Student: The target is hydrogenase maturation factor HypA from Chlorobium luteolum: MHEMSIAMSIVDAVDAKARAEGAVRISLIELKIGKLAGILPEALRFCFSAAATGSLAGQAQLVIDEPDGRGRCSDCGHEFSVDFYYARCPECGSLRIVIVSGEEFLIQSIIIDEEGE

The starting nanobody, numbered sequentially, is: EVQLVESGGGLVQPGGSLRLSCAASGFTISRHWMSWVRQAPGKGLEWIGRIRRSGTTKYNPSLKSLVTISRDNSKNTLYLQMNSLRAEDTATYYCARGKLRVGFDSDDVVDYFDYWGQGTTVTVSS

Computed backbone of the complex, before any changes:
Amino acid sequence: MHEMSIAMSIVDAVDAKARAEGAVRISLIELKIGKLAGILPEALRFCFSAAATGSLAGQAQLVIDEPDGRGRCSDCGHEFSVDFYYARCPECGSLRIVIVSGEEFLIQSIIIDEEGE
Amino acid sequence: EVQLVESGGGLVQPGGSLRLSCAASGFTISRHWMSWVRQAPGKGLEWIGRIRRSGTTKYNPSLKSLVTISRDNSKNTLYLQMNSLRAEDTATYYCARGKLRVGFDSDDVVDYFDYWGQGTTVTVSS
């Protein structure tokens, strides 16, 4: 499952980062996942609970920032909302669209401490 | 309920020493990162240092030679020993229970405090 593989990779990365800081618990993980990134945030949340079992992130809150898809027309320069990659410019009808946001996928930060609850 | 109560503040002459106490209740201090922070009148907060579960300490480099953080786990109490006090050490001193926010895009580590005491005031005056 695509989201499960992603969830496991996130858990491995945050676990390693937290252990390098000497932590025994991760209480929060902040992600940035754009709406055009091809990742379903609710499926990722579901997979995360299973993937995080037995790790320092086992009870971590997952906070996901979801930037909207935005495109710019290469012909007229108009910038507009995009729900998918093959959008047409609403101003001039062009199919020459450059995606300018919505493809983000990264871990922003974690909150760590030395006590497990 | 989590509580932190600082004590031991007061008036002290320049060059003097003072030990502040922070009595904790509702949690075990040895299981948390505990910090001391101070605020001089009209100034922002200044982090003094922290103690980890292991007992390892880290200090603000500008204060390292003047302060020592310790704890007594049997009394659930955090201490701040201050020596060679000067007028610029006049401040309200707080103990705080900490977490860390660690960024992945930068190596920034920022202390995050979920509980604070009421503070104890130290005045250094001749």
């Amino acid at each position: 499952m695509h989201e499960m593989s992603i969830a496991m990779s996130i858990v491995d990365a945050v676990d390693a980062k937290a252990r390098a800081e000497g932590a025994v618990r991760i209480s929060l993980i902040e992600l940035k996942i754009g709406k055009l990134a091809g990742i379903l945030p609710e499926a990722l949340r579901f997979c995360f609970s299973a993937a995080a079992t037995g790790s320092l992130a086992g009870q971590a809150q997952l906070v996901i920032d979801e930037p909207d898809g935005r495109g710019r027309c290469s012909d007229c320069g108009h910038e507009f909302s995009v729900d998918f990659y093959y959008a047409r410019c609403p101003e001039c009808g062009s199919l020459r669209i450059v995606i300018v946001s919505g493809e983000e996928f990264l871990i922003q930060s974690i909150i760590i401490d030395e006590e497990g609850e | 309920e989590v509580q932190l109560v600082e004590s031991g503040g007061g008036l002290v002459q320049p060059g003097g020493s003072l030990r502040l106490s922070c009595a904790a209740s509702g949690f075990t201090i040895s299981r948390h990162w505990m910090s001391w922070v101070r605020q001089a009148p009209g100034k922002g907060l200044e982090w003094i240092g922290r103690i980890r579960r292991s007992g390892t300490t880290k200090y603000n480099p500008s204060l390292k030679s003047l302060v020592t953080i310790s704890r007594d786990n049997s009394k659930n109490t955090l201490y701040l020993q201050m020596n060679s006090l000067r007028a610029e050490d006049t401040a309200t001193y707080y103990c705080a229970r900490g977490k860390l926010r660690v960024g992945f895009d930068s190596d920034d580590v920022v202390d995050y405090f979920d509980y604070w005491g009421q503070g104890t005031t130290v005045t250094v005056s001749s």

Tutor: Every structure and outcome here comes from comparing computed models, not from measurement.

Student: Is complex formation favoured or disfavoured by the binder substitutions F104M, D105N and V110T?

Tutor: Neither, as predicted, so the starting design remains the incumbent. In CDR3, methionine keeps phenylalanine's contacts with the target's helix residues A13, V14 and K17 and spreads further along the neighbouring strand. N105 adds a hydrogen bond to the backbone of target I107, while position 110 stays off the interface. The extra contacts bring no net gain.

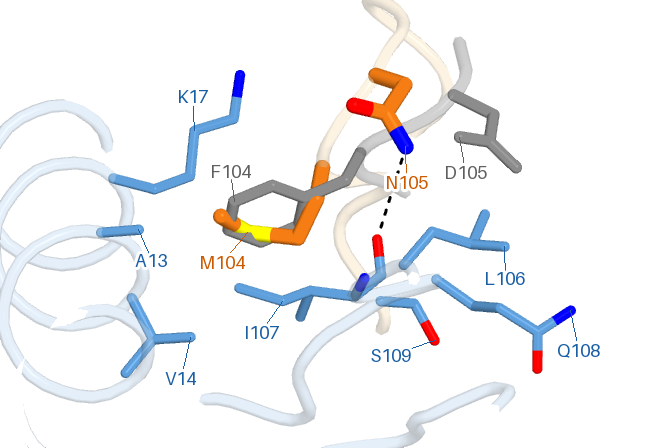
F104M and D105N, with old side chains gray and new ones orange, beside target A13, V14, K17 and I107 in blue. In every panel, a dashed line is a polar contact in that particular model; the text follows the consensus of the predictions, so the two can differ.

Student: Is binding diminished in the L100I, F104L, D107Q mutant?

Tutor: Yes, predicted binding is diminished. In the incumbent, L100 lies against target I112, F104 rests between the target's helix and strand, and D107 forms a salt bridge with target K17. The mutant cannot be placed reliably, so its contacts offer no explanation.

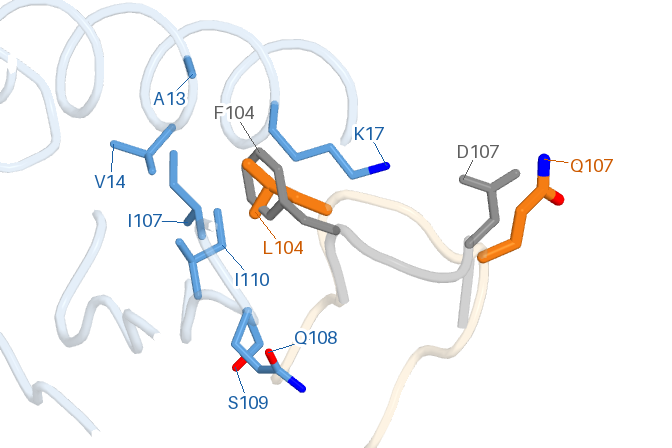
F104L and D107Q, shown with target A13, V14, K17 and I107.

Student: What do W33V, R53A and G103S do to binding?

Tutor: They strengthen it in the model, making this mutant the incumbent. In CDR1, tryptophan touched target A23, I112, D113 and E114, whereas valine touches only E114. In CDR2, A53 keeps arginine's backbone hydrogen bond to that glutamate, and binder position 103 still only grazes the target. Less bulk may let the loops settle better, but the contacts don't explain the gain.

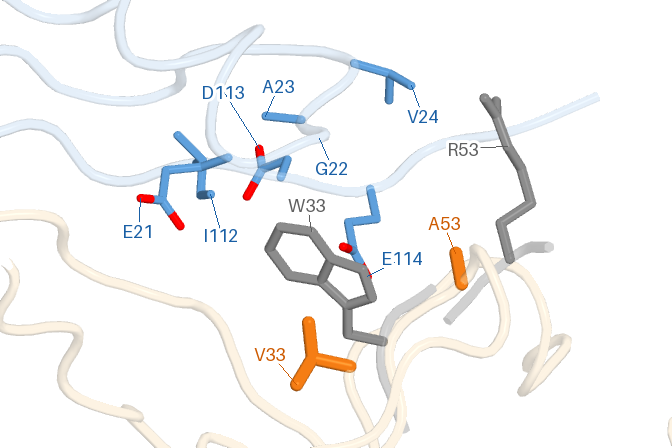
W33V and R53A beside target A23, I112, D113 and E114.

Student: Do R52N and L100M cost us anything in binding?

Tutor: Yes, a great deal of predicted binding is lost. In CDR2, R52 formed a salt bridge with target E114 and a hydrogen bond to the backbone of target E21. The shorter, neutral asparagine makes neither, and neighbouring A53 also lets go of E114. M100 preserves leucine's contacts with target I112, so the missing charge is the likelier cause.

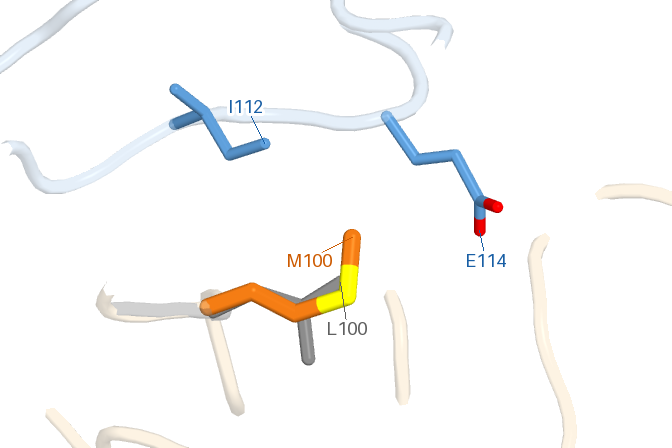
L100M beside target I112 and E114.

Student: Choose one label for A53R, S103G and Y112F together: beneficial, detrimental, or neutral.

Tutor: Detrimental, by prediction. The restored R53 adds a hydrogen bond to target E114, and either ring at CDR3 position 112 touches target I111. However, the binder's V102 and F104 lose packing against target K17 and Q108, respectively. Glycine between them may loosen the loop, though no substitution is isolated here.

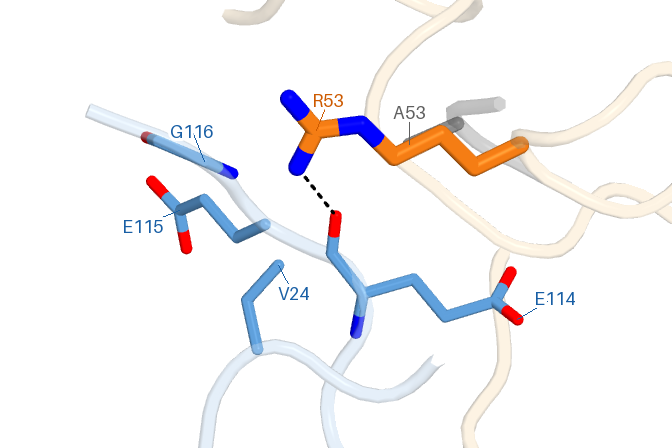
A53R beside target V24, E114, E115 and G116.

Student: Do R52S, F104L and Y112R strengthen binding?

Tutor: No, modelled binding gets far weaker, and no dependable arrangement emerges. The mutant gives up the arginine that pairs with target E114 and two aromatic rings that cover largely nonpolar surface. Any of those losses could be responsible.

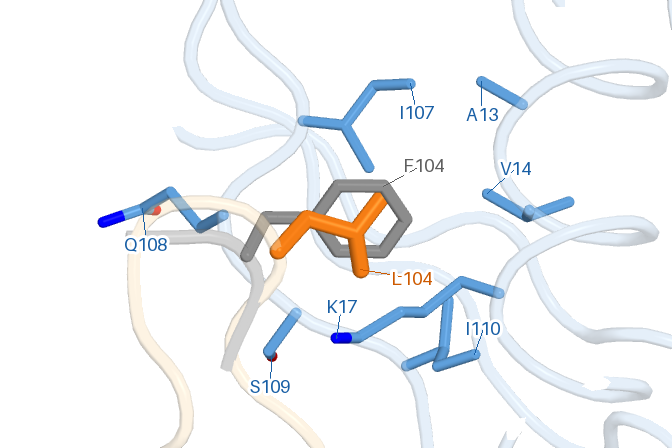
F104L, shown with target A13, V14, K17 and I107.

Student: Do R31H and F104M favour or disfavour complex formation?

Tutor: Neither; predicted formation is about the same, and the incumbent stays. In CDR1, R31 touched target G116 and paired with E117, while histidine leans on target E115 instead. Methionine covers most of what phenylalanine did. Apparently that salt bridge to the target's tail is dispensable.

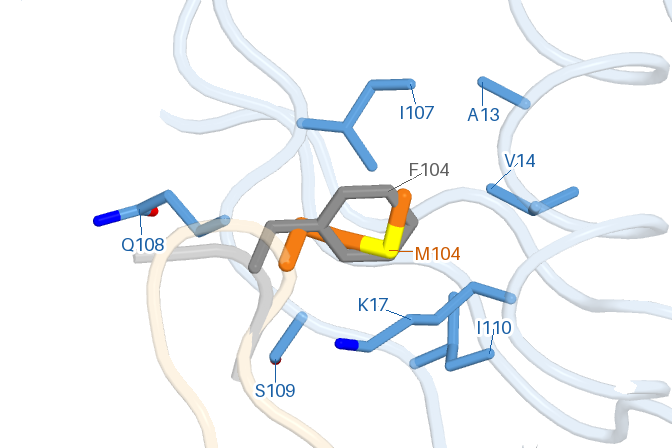
F104M beside target A13, V14, K17 and I107.

Student: Is binding diminished in the V33K, R52E mutant?

Tutor: No, it is computed to be undiminished, though no better, so neither substitution is kept. E52 makes no lasting contact, but K33 takes over the salt bridge with target E114. This suggests that E114 wants a positive partner and accepts one from either loop.

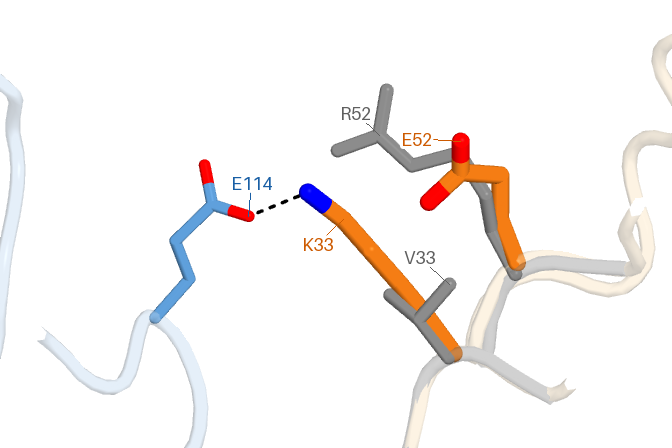
R52E and V33K near target E114, with the old binder overlaid on the new pose.

Student: What do F104M and D105N do to the incumbent's binding?

Tutor: They strengthen predicted binding, and both are carried forward. M104 retains phenylalanine's packing and its backbone hydrogen bond with target Q108. Where D105 had no stable contact, N105 bonds to the backbone of target I107, plausibly because its amide can donate a hydrogen bond. The pair was neutral earlier, but on another background and alongside V110T, so context seems to matter.

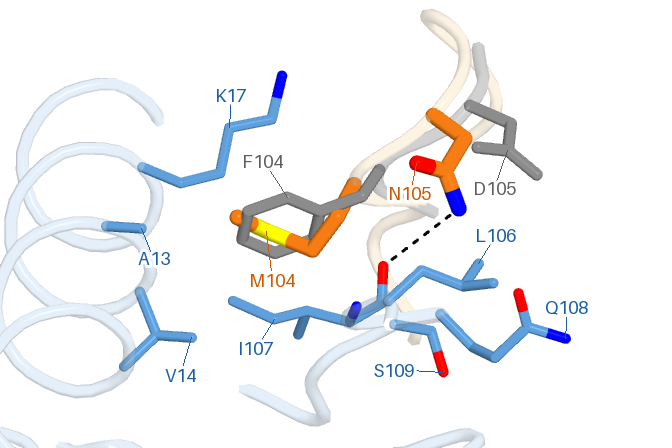
F104M and D105N beside target A13, K17, I107 and Q108.

Student: Is there any cost to I29F and K58A?

Tutor: Yes, the predicted loss is large. Neither position holds the target before or after, yet the binder's R101 loses its salt bridge with target E30 and its hydrogen bond to target S109. The effect looks indirect; perhaps the bulkier F29 reshapes CDR1 and disturbs CDR3.

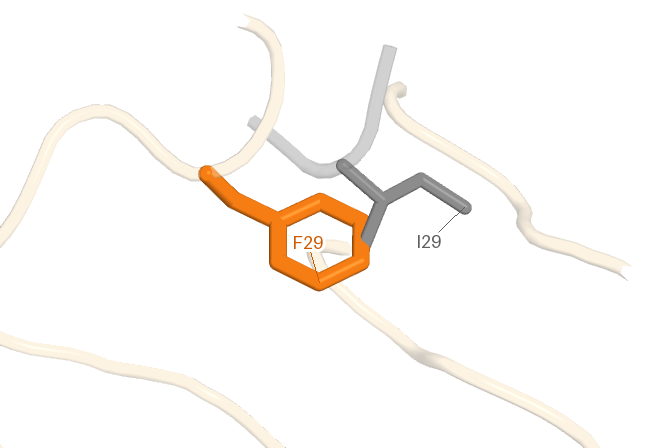
I29F, with no target residue close enough to draw.

Student: Is the L100Q, S103T, M104L mutant beneficial, detrimental, or neutral?

Tutor: Strongly detrimental in the model. Q100 and T103 keep their predecessors' contacts, but L104 loses target V14 and the backbone bond with target Q108, and N105 releases target I107. Branched leucine may fit this site poorly, which agrees with both earlier losses involving it, although it never appears alone.

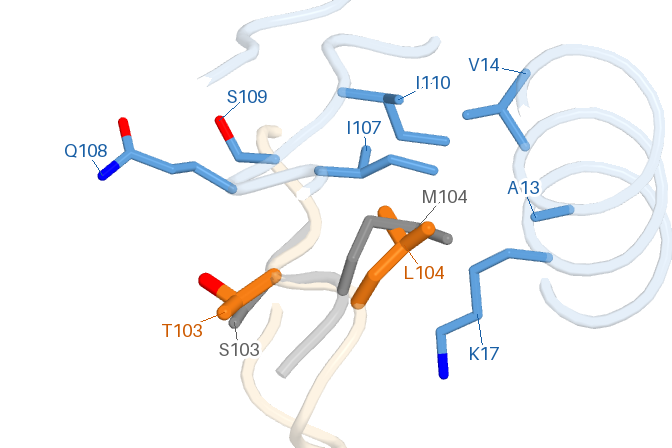
M104L and S103T beside target V14, K17, I107 and Q108.

Student: Do K58A, V110T and F113I strengthen binding?

Tutor: Yes, they are predicted to, and this mutant becomes the incumbent. None of these positions makes lasting target contact, before or after. Elsewhere, L100 gains packing on target E114 and Y112 on target I111, while a few CDR1 and CDR2 contacts fade, so CDR3 may sit slightly differently. Finding K58A here also points to I29F as the likelier cause of their joint loss.

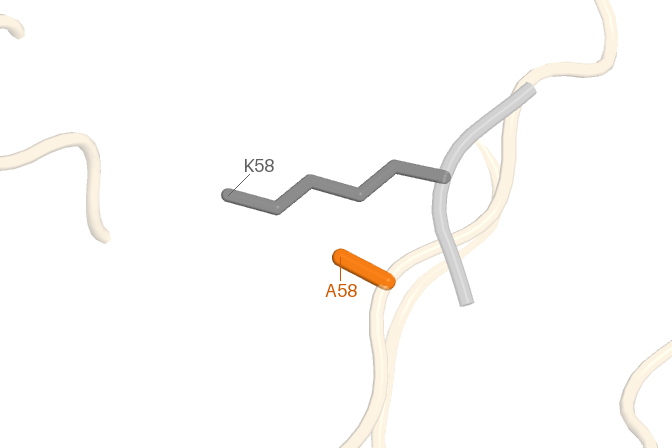
K58A, with no target residue near enough to show.

Student: Is complex formation favoured or disfavoured by R31N, R101N and M104Y?

Tutor: Heavily disfavoured, according to the prediction. N101 still reaches target S109 and I111 but loses the salt bridge with E30. Y104 bonds to the backbone of target A13 yet covers less of the target, losing V14 and I110, among others. N31 picks up target E115. The lost charge and poorer packing are both plausible causes.

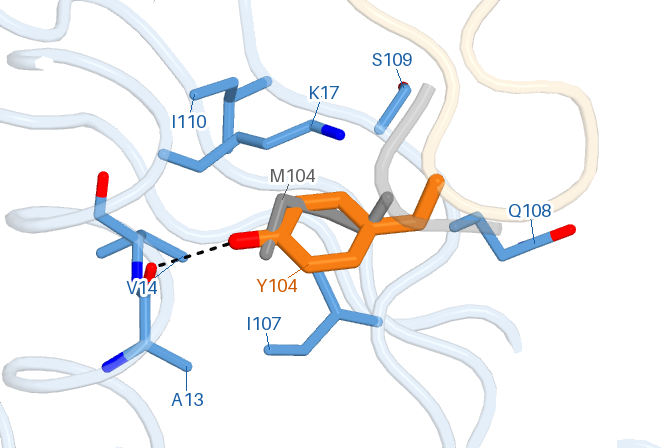
M104Y beside target A13, V14, K17 and I110.

Student: Is binding diminished with A53Y, R101W and N105V?

Tutor: Yes, expected binding falls sharply. Tryptophan cannot replace R101's salt bridge with target E30, and valine's side chain cannot make N105's hydrogen bond to target I107. Y53 gains contact with target E114 and E115, apparently too little to compensate.

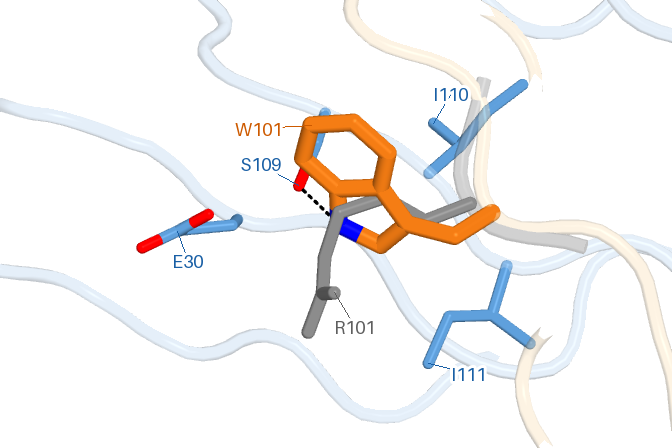
R101W beside target E30, S109 and I111.

Student: What do S30E, K99F and L100D do to binding?

Tutor: They greatly weaken it in the prediction, leaving no trustworthy pose. In the incumbent, S30 only brushes the target's tail, K99 pairs with target D113, and L100 lies against target I112 and E114. Removing a positive charge and adding two negative ones near this acidic stretch probably causes repulsion.

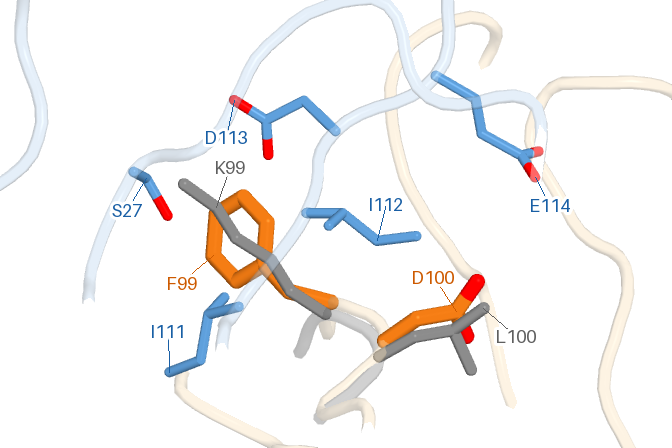
L100D and K99F, shown with target I111, I112, D113 and E114.

Student: Which design comes out best, and what does this target want?

Tutor: The last incumbent, predicted to bind far better than the start, carries W33V, R53A, K58A, G103S, F104M, D105N, V110T and F113I: EVQLVESGGGLVQPGGSLRLSCAASGFTISRHVMSWVRQAPGKGLEWIGRIRASGTTAYNPSLKSLVTISRDNSKNTLYLQMNSLRAEDTATYYCARGKLRVSMNSDDVTDYIDYWGQGTTVTVSS

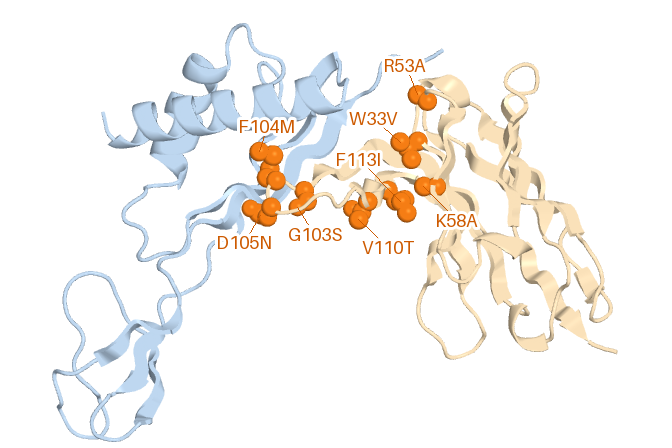
The final complex, with the target pale blue, the binder pale orange and side chains that differ from the start as orange spheres.

Tutor: The predictions favour a CDR3 that runs along the target's strand. In this confidently modelled interface, binder L100, V102 and M104 pair backbone to backbone with target I112, I110 and Q108, and their nonpolar side chains cover the strand and adjoining helix. Position 104 does well with methionine or phenylalanine, and position 105 with an asparagine that bonds to the target's backbone.

Around that core, they favour positive side chains facing the target's acids: K99 for D113, R101 for E30, and R52, or a lysine at binder position 33, for E114. The best design also has small residues at 33 and 53 and serine at 103.

They argue against leucine or tyrosine at binder position 104, an acid at 100, extra bulk at 29, and leaving those target acids unpaired. Since every mutant combines substitutions, each of these preferences remains an inference.